Side-chain replacements in an antibody Fv against a Bradyrhizobium DUF6894 domain-containing protein

Target sequence: MQRYYFPMIHNGRLQPDGEGEMFGSADLASQYGASVARDIGGDPDYDRVSETVVLVFDGEGAEIARHVVQGD

Starting Fv, numbered sequentially along each chain: VH: EVQLVESGGGLVQPGGSLRLSCAASGFTVSKYDMSWVRQAPGKGLEWVSLIKRHGGFPYYADSVKGRFTISRDNSKNTLYLQMNSLRAEDTAVYYCARGPKFGFEGNLEVWGQGTLVTVSS VL: DIQMTQSPSSLSASVGDRVTITCQASQDISDYLNWYQQKPGKAPKLLIYDADSLETGVPSRFSGSGSGTDFTFTISSLQPEDIATYYCQQVLLGPRTFGQGTKVEIK

This is the structural model for those sequences.
Amino acid sequence: MQRYYFPMIHNGRLQPDGEGEMFGSADLASQYGASVARDIGGDPDYDRVSETVVLVFDGEGAEIARHVVQGD
Amino acid sequence: EVQLVESGGGLVQPGGSLRLSCAASGFTVSKYDMSWVRQAPGKGLEWVSLIKRHGGFPYYADSVKGRFTISRDNSKNTLYLQMNSLRAEDTAVYYCARGPKFGFEGNLEVWGQGTLVTVSS
Amino acid sequence: DIQMTQSPSSLSASVGDRVTITCQASQDISDYLNWYQQKPGKAPKLLIYDADSLETGVPSRFSGSGSGTDFTFTISSLQPEDIATYYCQQVLLGPRTFGQGTKVEIK
Repeated sequence: MQRYYFPMIHNGRLQPDGEGEMFGSADLASQYGASVARDIGGDPDYDRVSETVVLVFDGEGAEIARHVVQGD
Repeated sequence: EVQLVESGGGLVQPGGSLRLSCAASGFTVSKYDMSWVRQAPGKGLEWVSLIKRHGGFPYYADSVKGRFTISRDNSKNTLYLQMNSLRAEDTAVYYCARGPKFGFEGNLEVWGQGTLVTVSS
Repeated sequence: DIQMTQSPSSLSASVGDRVTITCQASQDISDYLNWYQQKPGKAPKLLIYDADSLETGVPSRFSGSGSGTDFTFTISSLQPEDIATYYCQQVLLGPRTFGQGTKVEIK
């Protein structure tokens, strides 16, 4: 179990994730980040001109994944 | 319309327990980060707890760790705060609040009306 | 924890006055700072996020500025409906701490 962080970039603005979340692997953390990105893009109120990315960082500060939000 | 309605507040003795509910309408609670924030009478706001969307481990203020538990029931679209081992300093109006759509976890965009918890002998 | 200190704790002003509230963070929080309005008997309402960005539907007389540790909230022309307590909140990390609040009253 390691702690992973999921800051988001929305229209060029970074929101840090100060709490993070515990996962048993980088792969599970990346899947969580992807599920967050899918839910954002699937929201009927999502502004389709927005640019949103969900980032995944490990506890050492390394970016291990990024998930671009796709509007439905 | 988007709405949060808290309930379950009341008078309780020190050492007692209480469960607060926050019914959400107009949105799906599991798609947002959700928080509890409290306000002691005549005092300012204090962030109590956070539960992230899609599950994950909840966050708690140090003052309530080990005593309070945040949870949600997605089938009822409802957020809960289980409060155990209550103390006089837990007396407050408790608000539930919804985080932002796009990941500013602390940006509390939607608030309920609050429910009063009084911890007194 | 990051501590947030607001000044003043209360103020009285006339309708039409410029009102300024300050907020100081105990450490650098960049621009991760929100402002909330709480009218008597009501829940708080988000007015400003990212230190200087107005939430949708918020009147343009409200503004914010600052970065790092020192932040300012301004009401350019105070209106009767602006009677409230205003709170800053850091949203960088840890407990998302609020300032102690500034009560604004009409003379």

All structures and outcomes here are computed predictions, and none is a laboratory measurement.

Trial 1. Heavy-chain K52A + light-chain D31G is predicted to bind worse than the starting design, which serves as the reference. Heavy-chain K52, in CDR-H2, forms a salt bridge with target D17 and a hydrogen bond to the target G20 backbone. Light-chain D31, in CDR-L1, pairs with target R13. Both charges disappear and the variant cannot be placed reliably, suggesting that at least one of these pairings helps position the Fv.

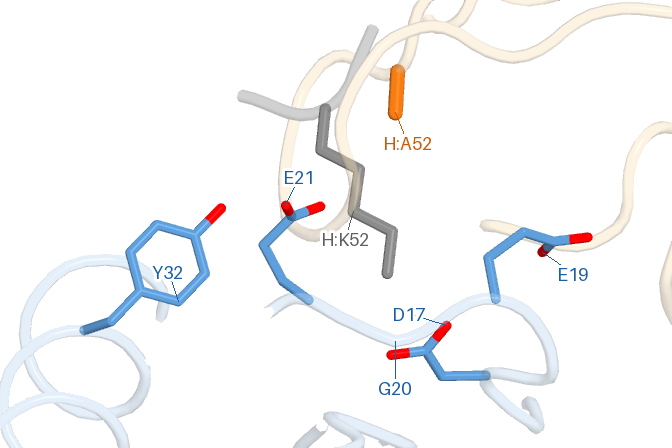
Heavy-chain K52A near target D17, E19, G20, E21 and Y32, with the old side chain gray, the new one orange and target residues blue. These views use one predicted model apiece and draw its polar contacts as dashes; the text goes by what most predictions agree on, which may be fewer bonds.

Trial 2. Following heavy-chain R53E + light-chain L93K, the Fv is expected to bind much more tightly. Heavy-chain R53 lies against target V36, its backbone hydrogen-bonded to target Y32; the glutamate instead sits near the like charge of target D43. Light-chain position 93 only grazes target G18 before and after. These local contacts do not explain the gain, but the pose shifts: heavy-chain K101 gains a salt bridge with target D45, and heavy-chain F102 exchanges target H10 for D43. This variant becomes the reference.

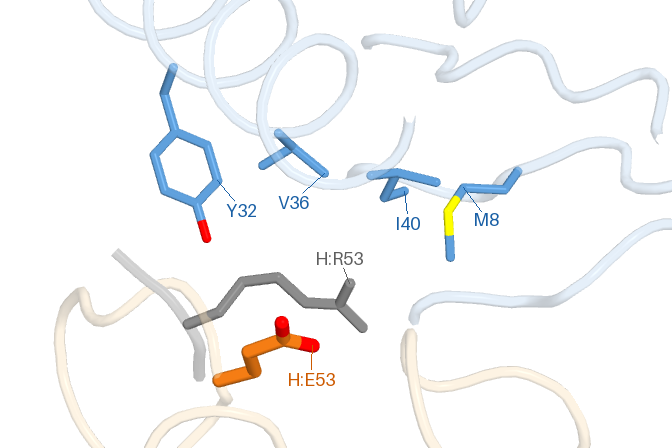
Heavy-chain R53E with target M8, Y32, V36 and I40.

Trial 3. For heavy-chain F104L + light-chain D31F, the computed outcome is strongly negative. Heavy-chain F104, in CDR-H3, rests against target M8, H10, Q15 and T52, a surface that leucine may cover less well. Phenylalanine at light-chain 31 cannot supply the salt bridge to target R13. No dependable pose emerges, and neither replacement is kept.

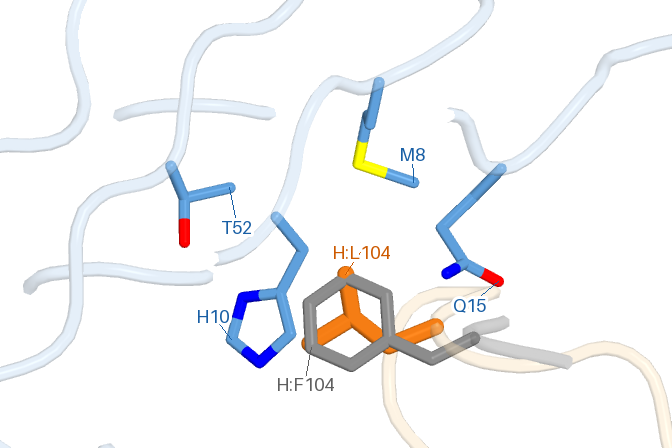
Heavy-chain F104L with target M8, H10, Q15 and T52.

Trial 4. Predicted binding, given heavy-chain G56S + light-chain D31A, drops. Heavy-chain position 56 goes from a marginal contact with target E21 to a hydrogen bond through its own backbone. The light-chain alanine stays near target R13 but has no charge to pair with it. The lost salt bridge is the likelier cause, since every variant so far without light-chain D31 falls behind. The reference is unchanged.

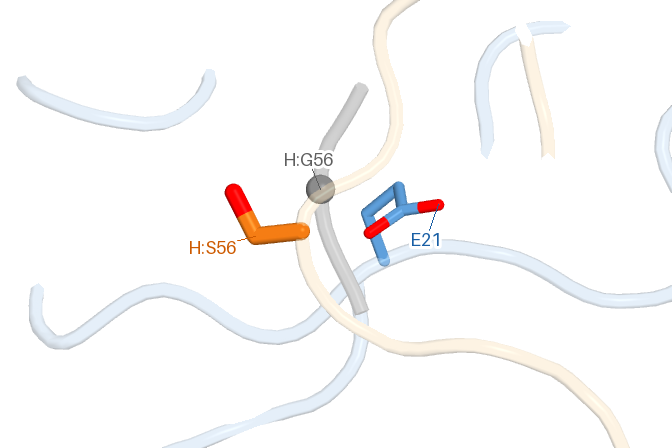
Heavy-chain G56S beside target E21.

Trial 5. Heavy-chain G55Q + Y59E greatly weakens modelled affinity. Heavy-chain G55 only brushes target E21 and Y32, whereas the glutamine hydrogen-bonds to the target F6 backbone. Heavy-chain position 59 still lies against target E19, but now sets one acid beside another, which is probably unfavorable. The pose shifts, breaking the heavy-chain K52 bridge to target D17 and the heavy-chain L50 contact with target E19. Both replacements are dropped.

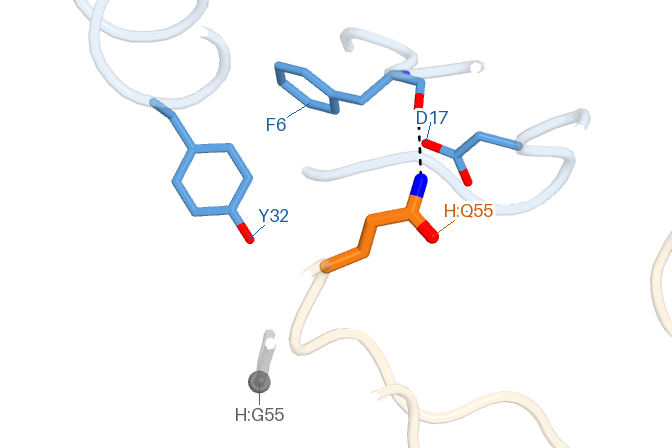
Heavy-chain G55Q with target F6, D17 and Y32, the old binder laid onto the new pose.

Trial 6. Heavy-chain F57L + light-chain G94R is predicted to be far worse than the reference. Heavy-chain F57 contacts target M1 and M22, and its backbone bonds to target E21. Light-chain G94, in CDR-L3, makes a backbone-to-backbone hydrogen bond with target G18, a close approach that may leave little room for arginine. The variant has no reliable pose to show which replacement is responsible, and it is discarded.

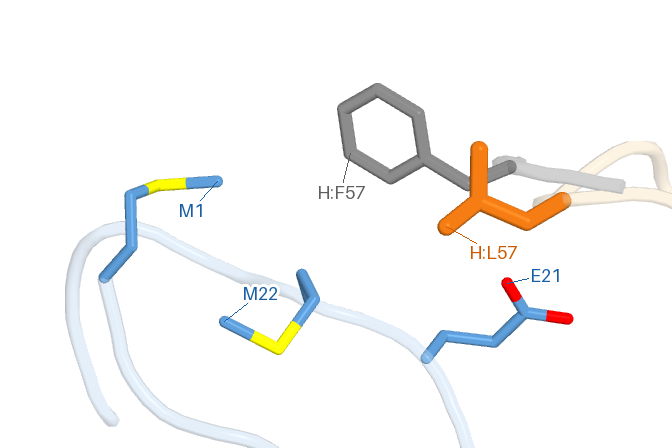
Heavy-chain F57L with target M1, E21 and M22.

Trial 7. Following heavy-chain F104A + light-chain G94D, the Fv is expected to bind less tightly. Alanine keeps none of the ring's contacts with target M8, H10, Q15 and T52. The aspartate touches target G18 and hydrogen-bonds to its backbone, in place of the glycine's main-chain bond. The pose also moves, separating heavy-chain K52 from target D17. The vacated ring site plausibly contributes to the loss, and the reference stands.

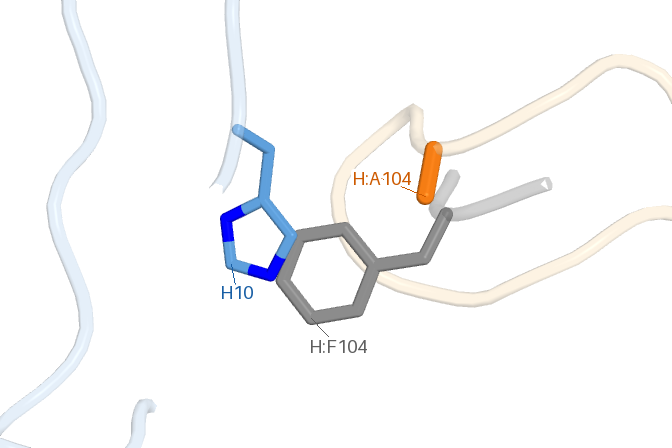
Heavy-chain F104A near target H10, the old binder laid onto the new pose.

Trial 8. For heavy-chain Y59W + light-chain R96G, the computed outcome is strongly negative. Both original residues engage target E19, the tyrosine by packing and the arginine through a salt bridge. Glycine removes that counter-charge while tryptophan adds bulk beside it, and either could account for the failure to find a credible pose. Neither is retained.

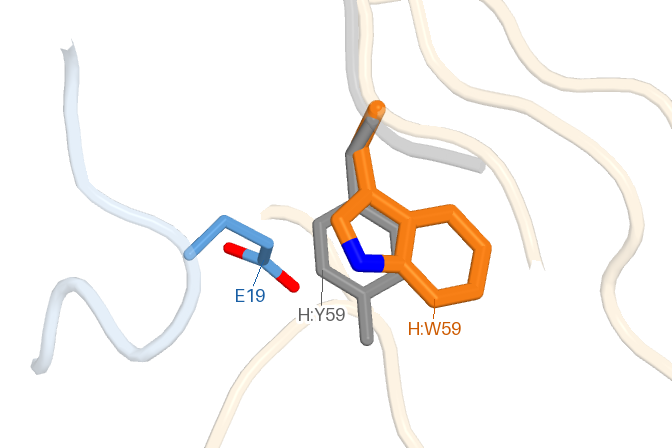
Heavy-chain Y59W near target E19, the variant laid onto the earlier design's pose.

Trial 9. Predicted binding, given heavy-chain G55R + G56S, stays about level. The arginine settles against target E21 and Y32, which the glycine only skims, while the serine makes no lasting contact. Heavy-chain F104 gains target I40 and Y46 but leaves Q15, and backbone bonds to target E21 and Q15 are lost. Gains and losses appear to cancel, so these glycines do not seem essential. The reference keeps them.

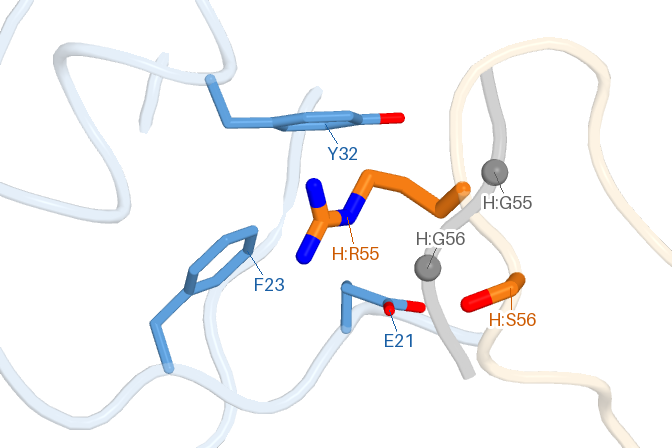
Heavy-chain G55R + G56S with target E21, F23 and Y32.

Trial 10. Light-chain Y32L + L92V weakens modelled affinity. Light-chain Y32 spans target R13, L14 and P16 and hydrogen-bonds to the L14 backbone; leucine retains only the P16 contact. Light-chain L92 also packs against target P16, which the shorter valine hardly reaches. This stretch of the target seems to favor the reach of the original side chains, and both stay.

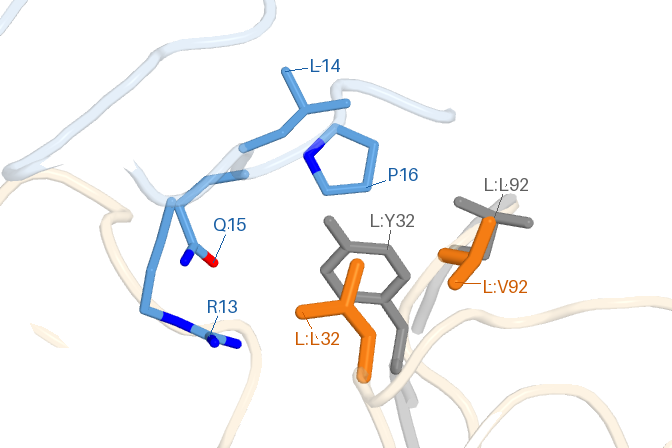
Light-chain Y32L + L92V with target R13, L14, Q15 and P16.

Trial 11. Heavy-chain K101G + F102W is predicted to be far worse. Heavy-chain K101 forms salt bridges with target D43 and D45, and glycine offers no steady contact in return. Heavy-chain F102 lies against target I40, D43, D45 and Y46; tryptophan keeps only I40 and D43. Heavy-chain F104 also loses target M8 and T52. An uncompensated acidic loop and a poorer aromatic fit may both matter, and the pair is not adopted.

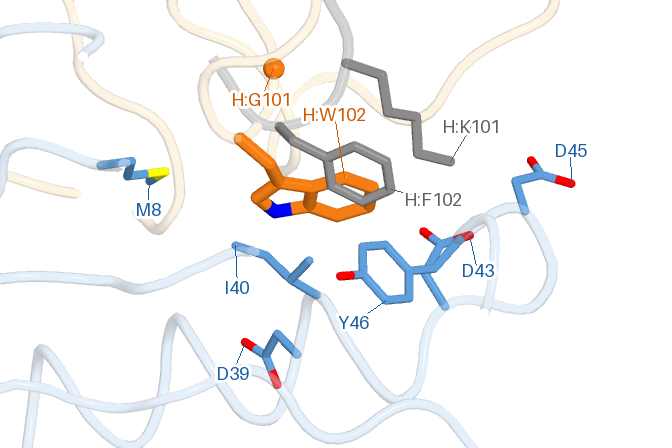
Heavy-chain K101G + F102W with target M8, D39, I40, D43, D45 and Y46.

Trial 12. Following heavy-chain E53R + E105Y, the Fv is expected to bind more tightly. The restored arginine turns a like-charge approach to target D43 into salt bridges with D39 and D43, contacts it lacks in the starting pose. Heavy-chain position 105 keeps its backbone bond to target Q15, while heavy-chain H54 loses packing on target Y32. The charge match is a plausible cause in this pose, although the tyrosine may contribute. The variant, still carrying light-chain K93, becomes the reference.

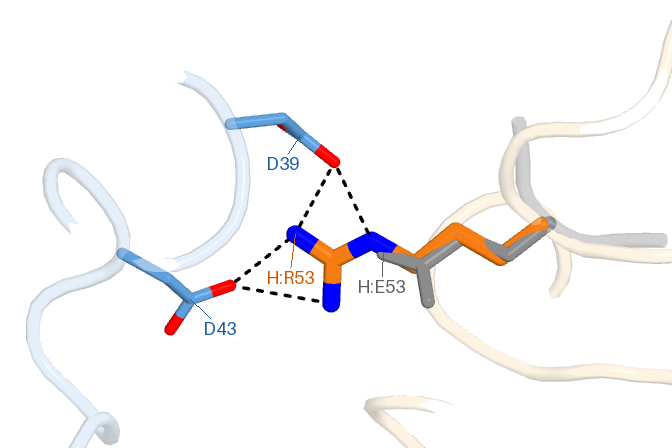
Heavy-chain E53R with target D39 and D43.

Trial 13. For heavy-chain P58Q + light-chain S30R, the computed outcome is strongly positive. Neither proline nor glutamine at heavy-chain 58 holds a target contact, and light-chain 30 goes from no steady contact to a faint one with target L14. Direct contacts therefore explain little. Neighboring heavy-chain F57, however, gives up target M22 and its backbone bond to E21, and now packs against target E21, F23 and Y32. Removing the proline may let CDR-H2 reseat this ring. Both replacements enter the reference.

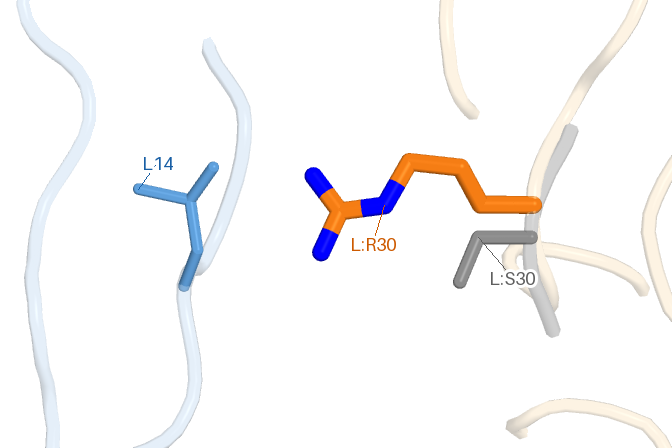
Light-chain S30R beside target L14.

Trial 14. Predicted binding, given heavy-chain F57L + light-chain D50Y, drops. Leucine keeps target E21 and Y32 but loses the contact with F23. In CDR-L2, tyrosine still lies against target R13 and adds a hydrogen bond to target Q15, but forfeits the aspartate's salt bridge to R13. The new bond apparently does not repay the lost aromatic contact and charge pairing, and the reference stands.

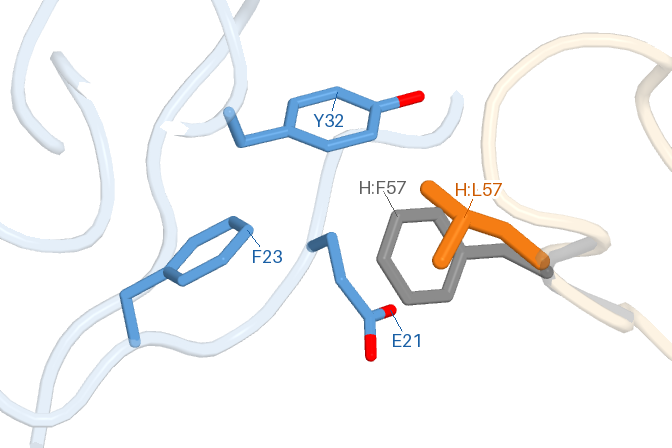
Heavy-chain F57L with target E21, F23 and Y32.

Trial 15. Heavy-chain H54E + F102W greatly weakens modelled affinity. Heavy-chain H54 sits on the target helix at V36, D39 and I40 and hydrogen-bonds to D39. Glutamate keeps V36 and the backbone bond to target Y32, but faces D39 with a like charge. Tryptophan again loses target D45, and heavy-chain F104 slips off target H10 and T52. Repulsion and a crowded CDR-H3 are both possible causes. Neither replacement is kept.

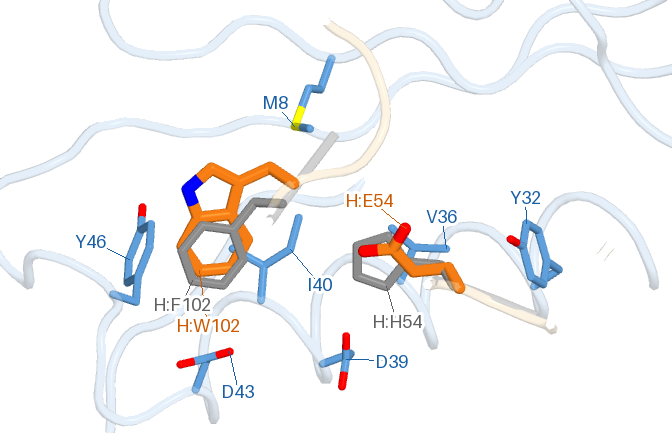
Heavy-chain H54E + F102W with target M8, Y32, V36, D39, I40, D43 and Y46.

Trial 16. Heavy-chain D33N + F102Y is predicted to be worse. Heavy-chain position 33 has no stable target contact in either form. Tyrosine preserves packing against target I40, D43 and Y46 and hydrogen-bonds to D45, but heavy-chain R53 loses its bridge to target D39 and heavy-chain K101 its bridge to target D43. The added hydroxyl may disturb this charged network, though an indirect effect of the asparagine is also possible. The reference is unchanged.

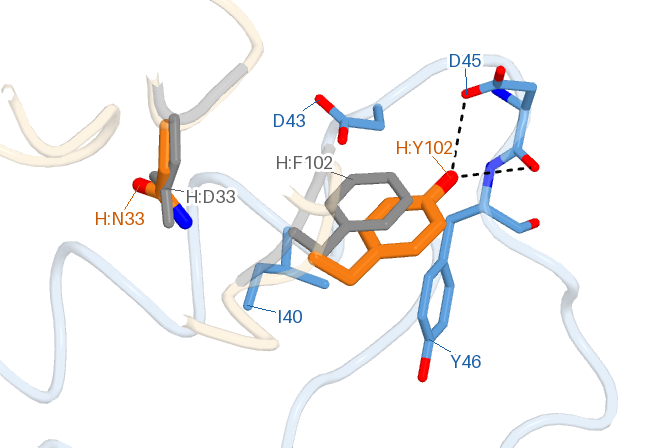
Heavy-chain D33N + F102Y with target I40, D43, D45 and Y46.

Trial 17. Following heavy-chain Y105M + light-chain G94F, the Fv is expected to bind much less tightly. Both original residues bond through their backbones, to target Q15 and G18 respectively, and the variant yields no trustworthy pose. Heavy-chain position 105 makes its bond as either glutamate or tyrosine, whereas every variant tried without light-chain G94 does worse. Suspicion therefore falls on the phenylalanine, and the pair is set aside.

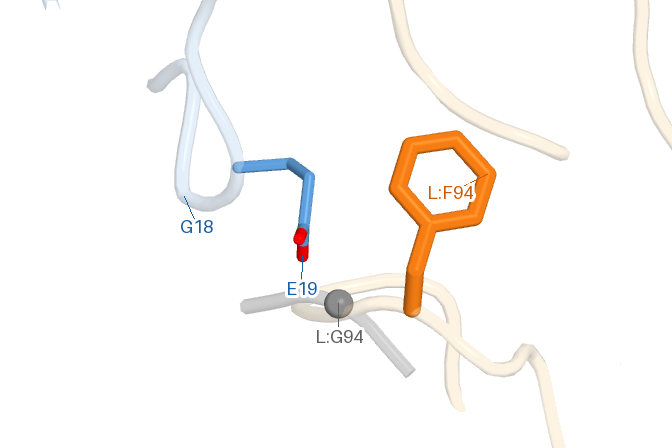
Light-chain G94F near target G18 and E19.

Trial 18. For heavy-chain Y59R + light-chain V91I, the computed outcome is strongly negative. Heavy-chain Y59 covers target E19 and G20 and hydrogen-bonds to E21 and the G20 backbone. Arginine gains a salt bridge with target E21 but approaches the positive target R3, while heavy-chain L50 and K52 lose their contacts with target E19. The isoleucine gives up a slight contact with target P16. Disruption around target E19 probably outweighs the new bridge, and the reference stands.

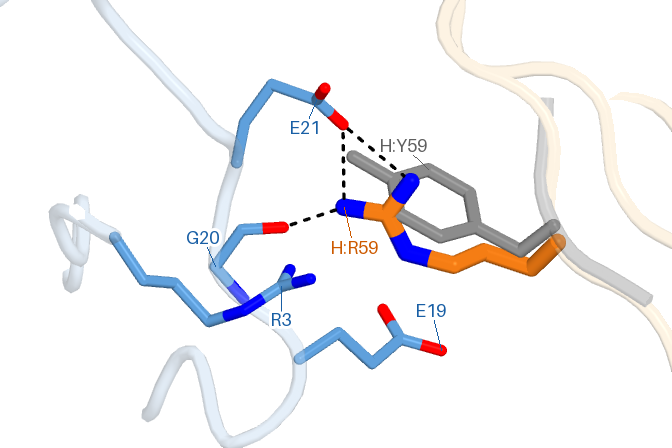
Heavy-chain Y59R with target R3, E19, G20 and E21.

The best design overall comes from trial 13 and is predicted to bind far better than the start, with a confidently modelled interface. It carries heavy-chain P58Q + E105Y and light-chain S30R + L93K.

Final sequence: VH: EVQLVESGGGLVQPGGSLRLSCAASGFTVSKYDMSWVRQAPGKGLEWVSLIKRHGGFQYYADSVKGRFTISRDNSKNTLYLQMNSLRAEDTAVYYCARGPKFGFYGNLEVWGQGTLVTVSS VL: DIQMTQSPSSLSASVGDRVTITCQASQDIRDYLNWYQQKPGKAPKLLIYDADSLETGVPSRFSGSGSGTDFTFTISSLQPEDIATYYCQQVLKGPRTFGQGTKVEIK

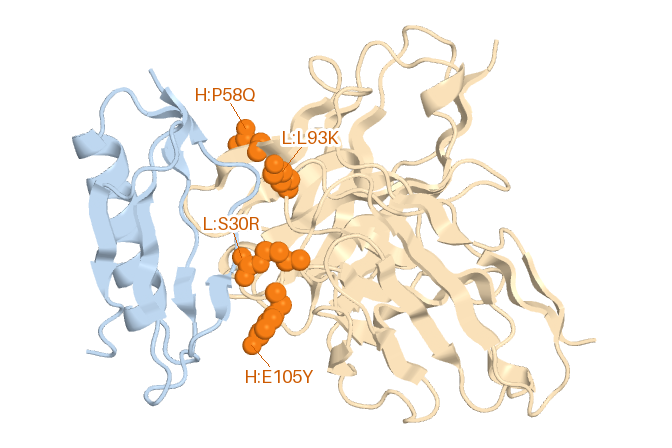
The whole final complex, with the target pale blue, the binder pale orange and side chains that differ from the start as orange spheres.

Because every trial combines replacements, the preferences at single positions remain inferences. The predictions favor matching the target's charges patch by patch. In the final pose, heavy-chain R53 and K101 meet target D39, D43 and D45, with heavy-chain H54 packed on the helix alongside. Heavy-chain K52 and light-chain R96 serve the acidic loop at target D17 and E19, while target R13 calls for acids at light-chain 31 and 50.

They also favor closely fitted rings: heavy-chain F57 against target F23 and Y32, heavy-chain Y59 along target E19 to E21, heavy-chain F102 against target I40 and Y46, and heavy-chain F104 over target M8, H10, Q15 and T52. Target P16 is covered by light-chain Y32 and L92, and target G18 is best met by glycine at light-chain 94. Positions with little side-chain contact, such as heavy-chain 58 and light-chain 30 and 93, offer room for predicted gains.

The changes the predictions disfavor are removing the charged partners of the target's D17, E19, D45 and R13, placing an acid at heavy-chain 54 or either charge at heavy-chain 59, shrinking the aromatic side chains, enlarging heavy-chain F102 and adding a side chain at light-chain 94.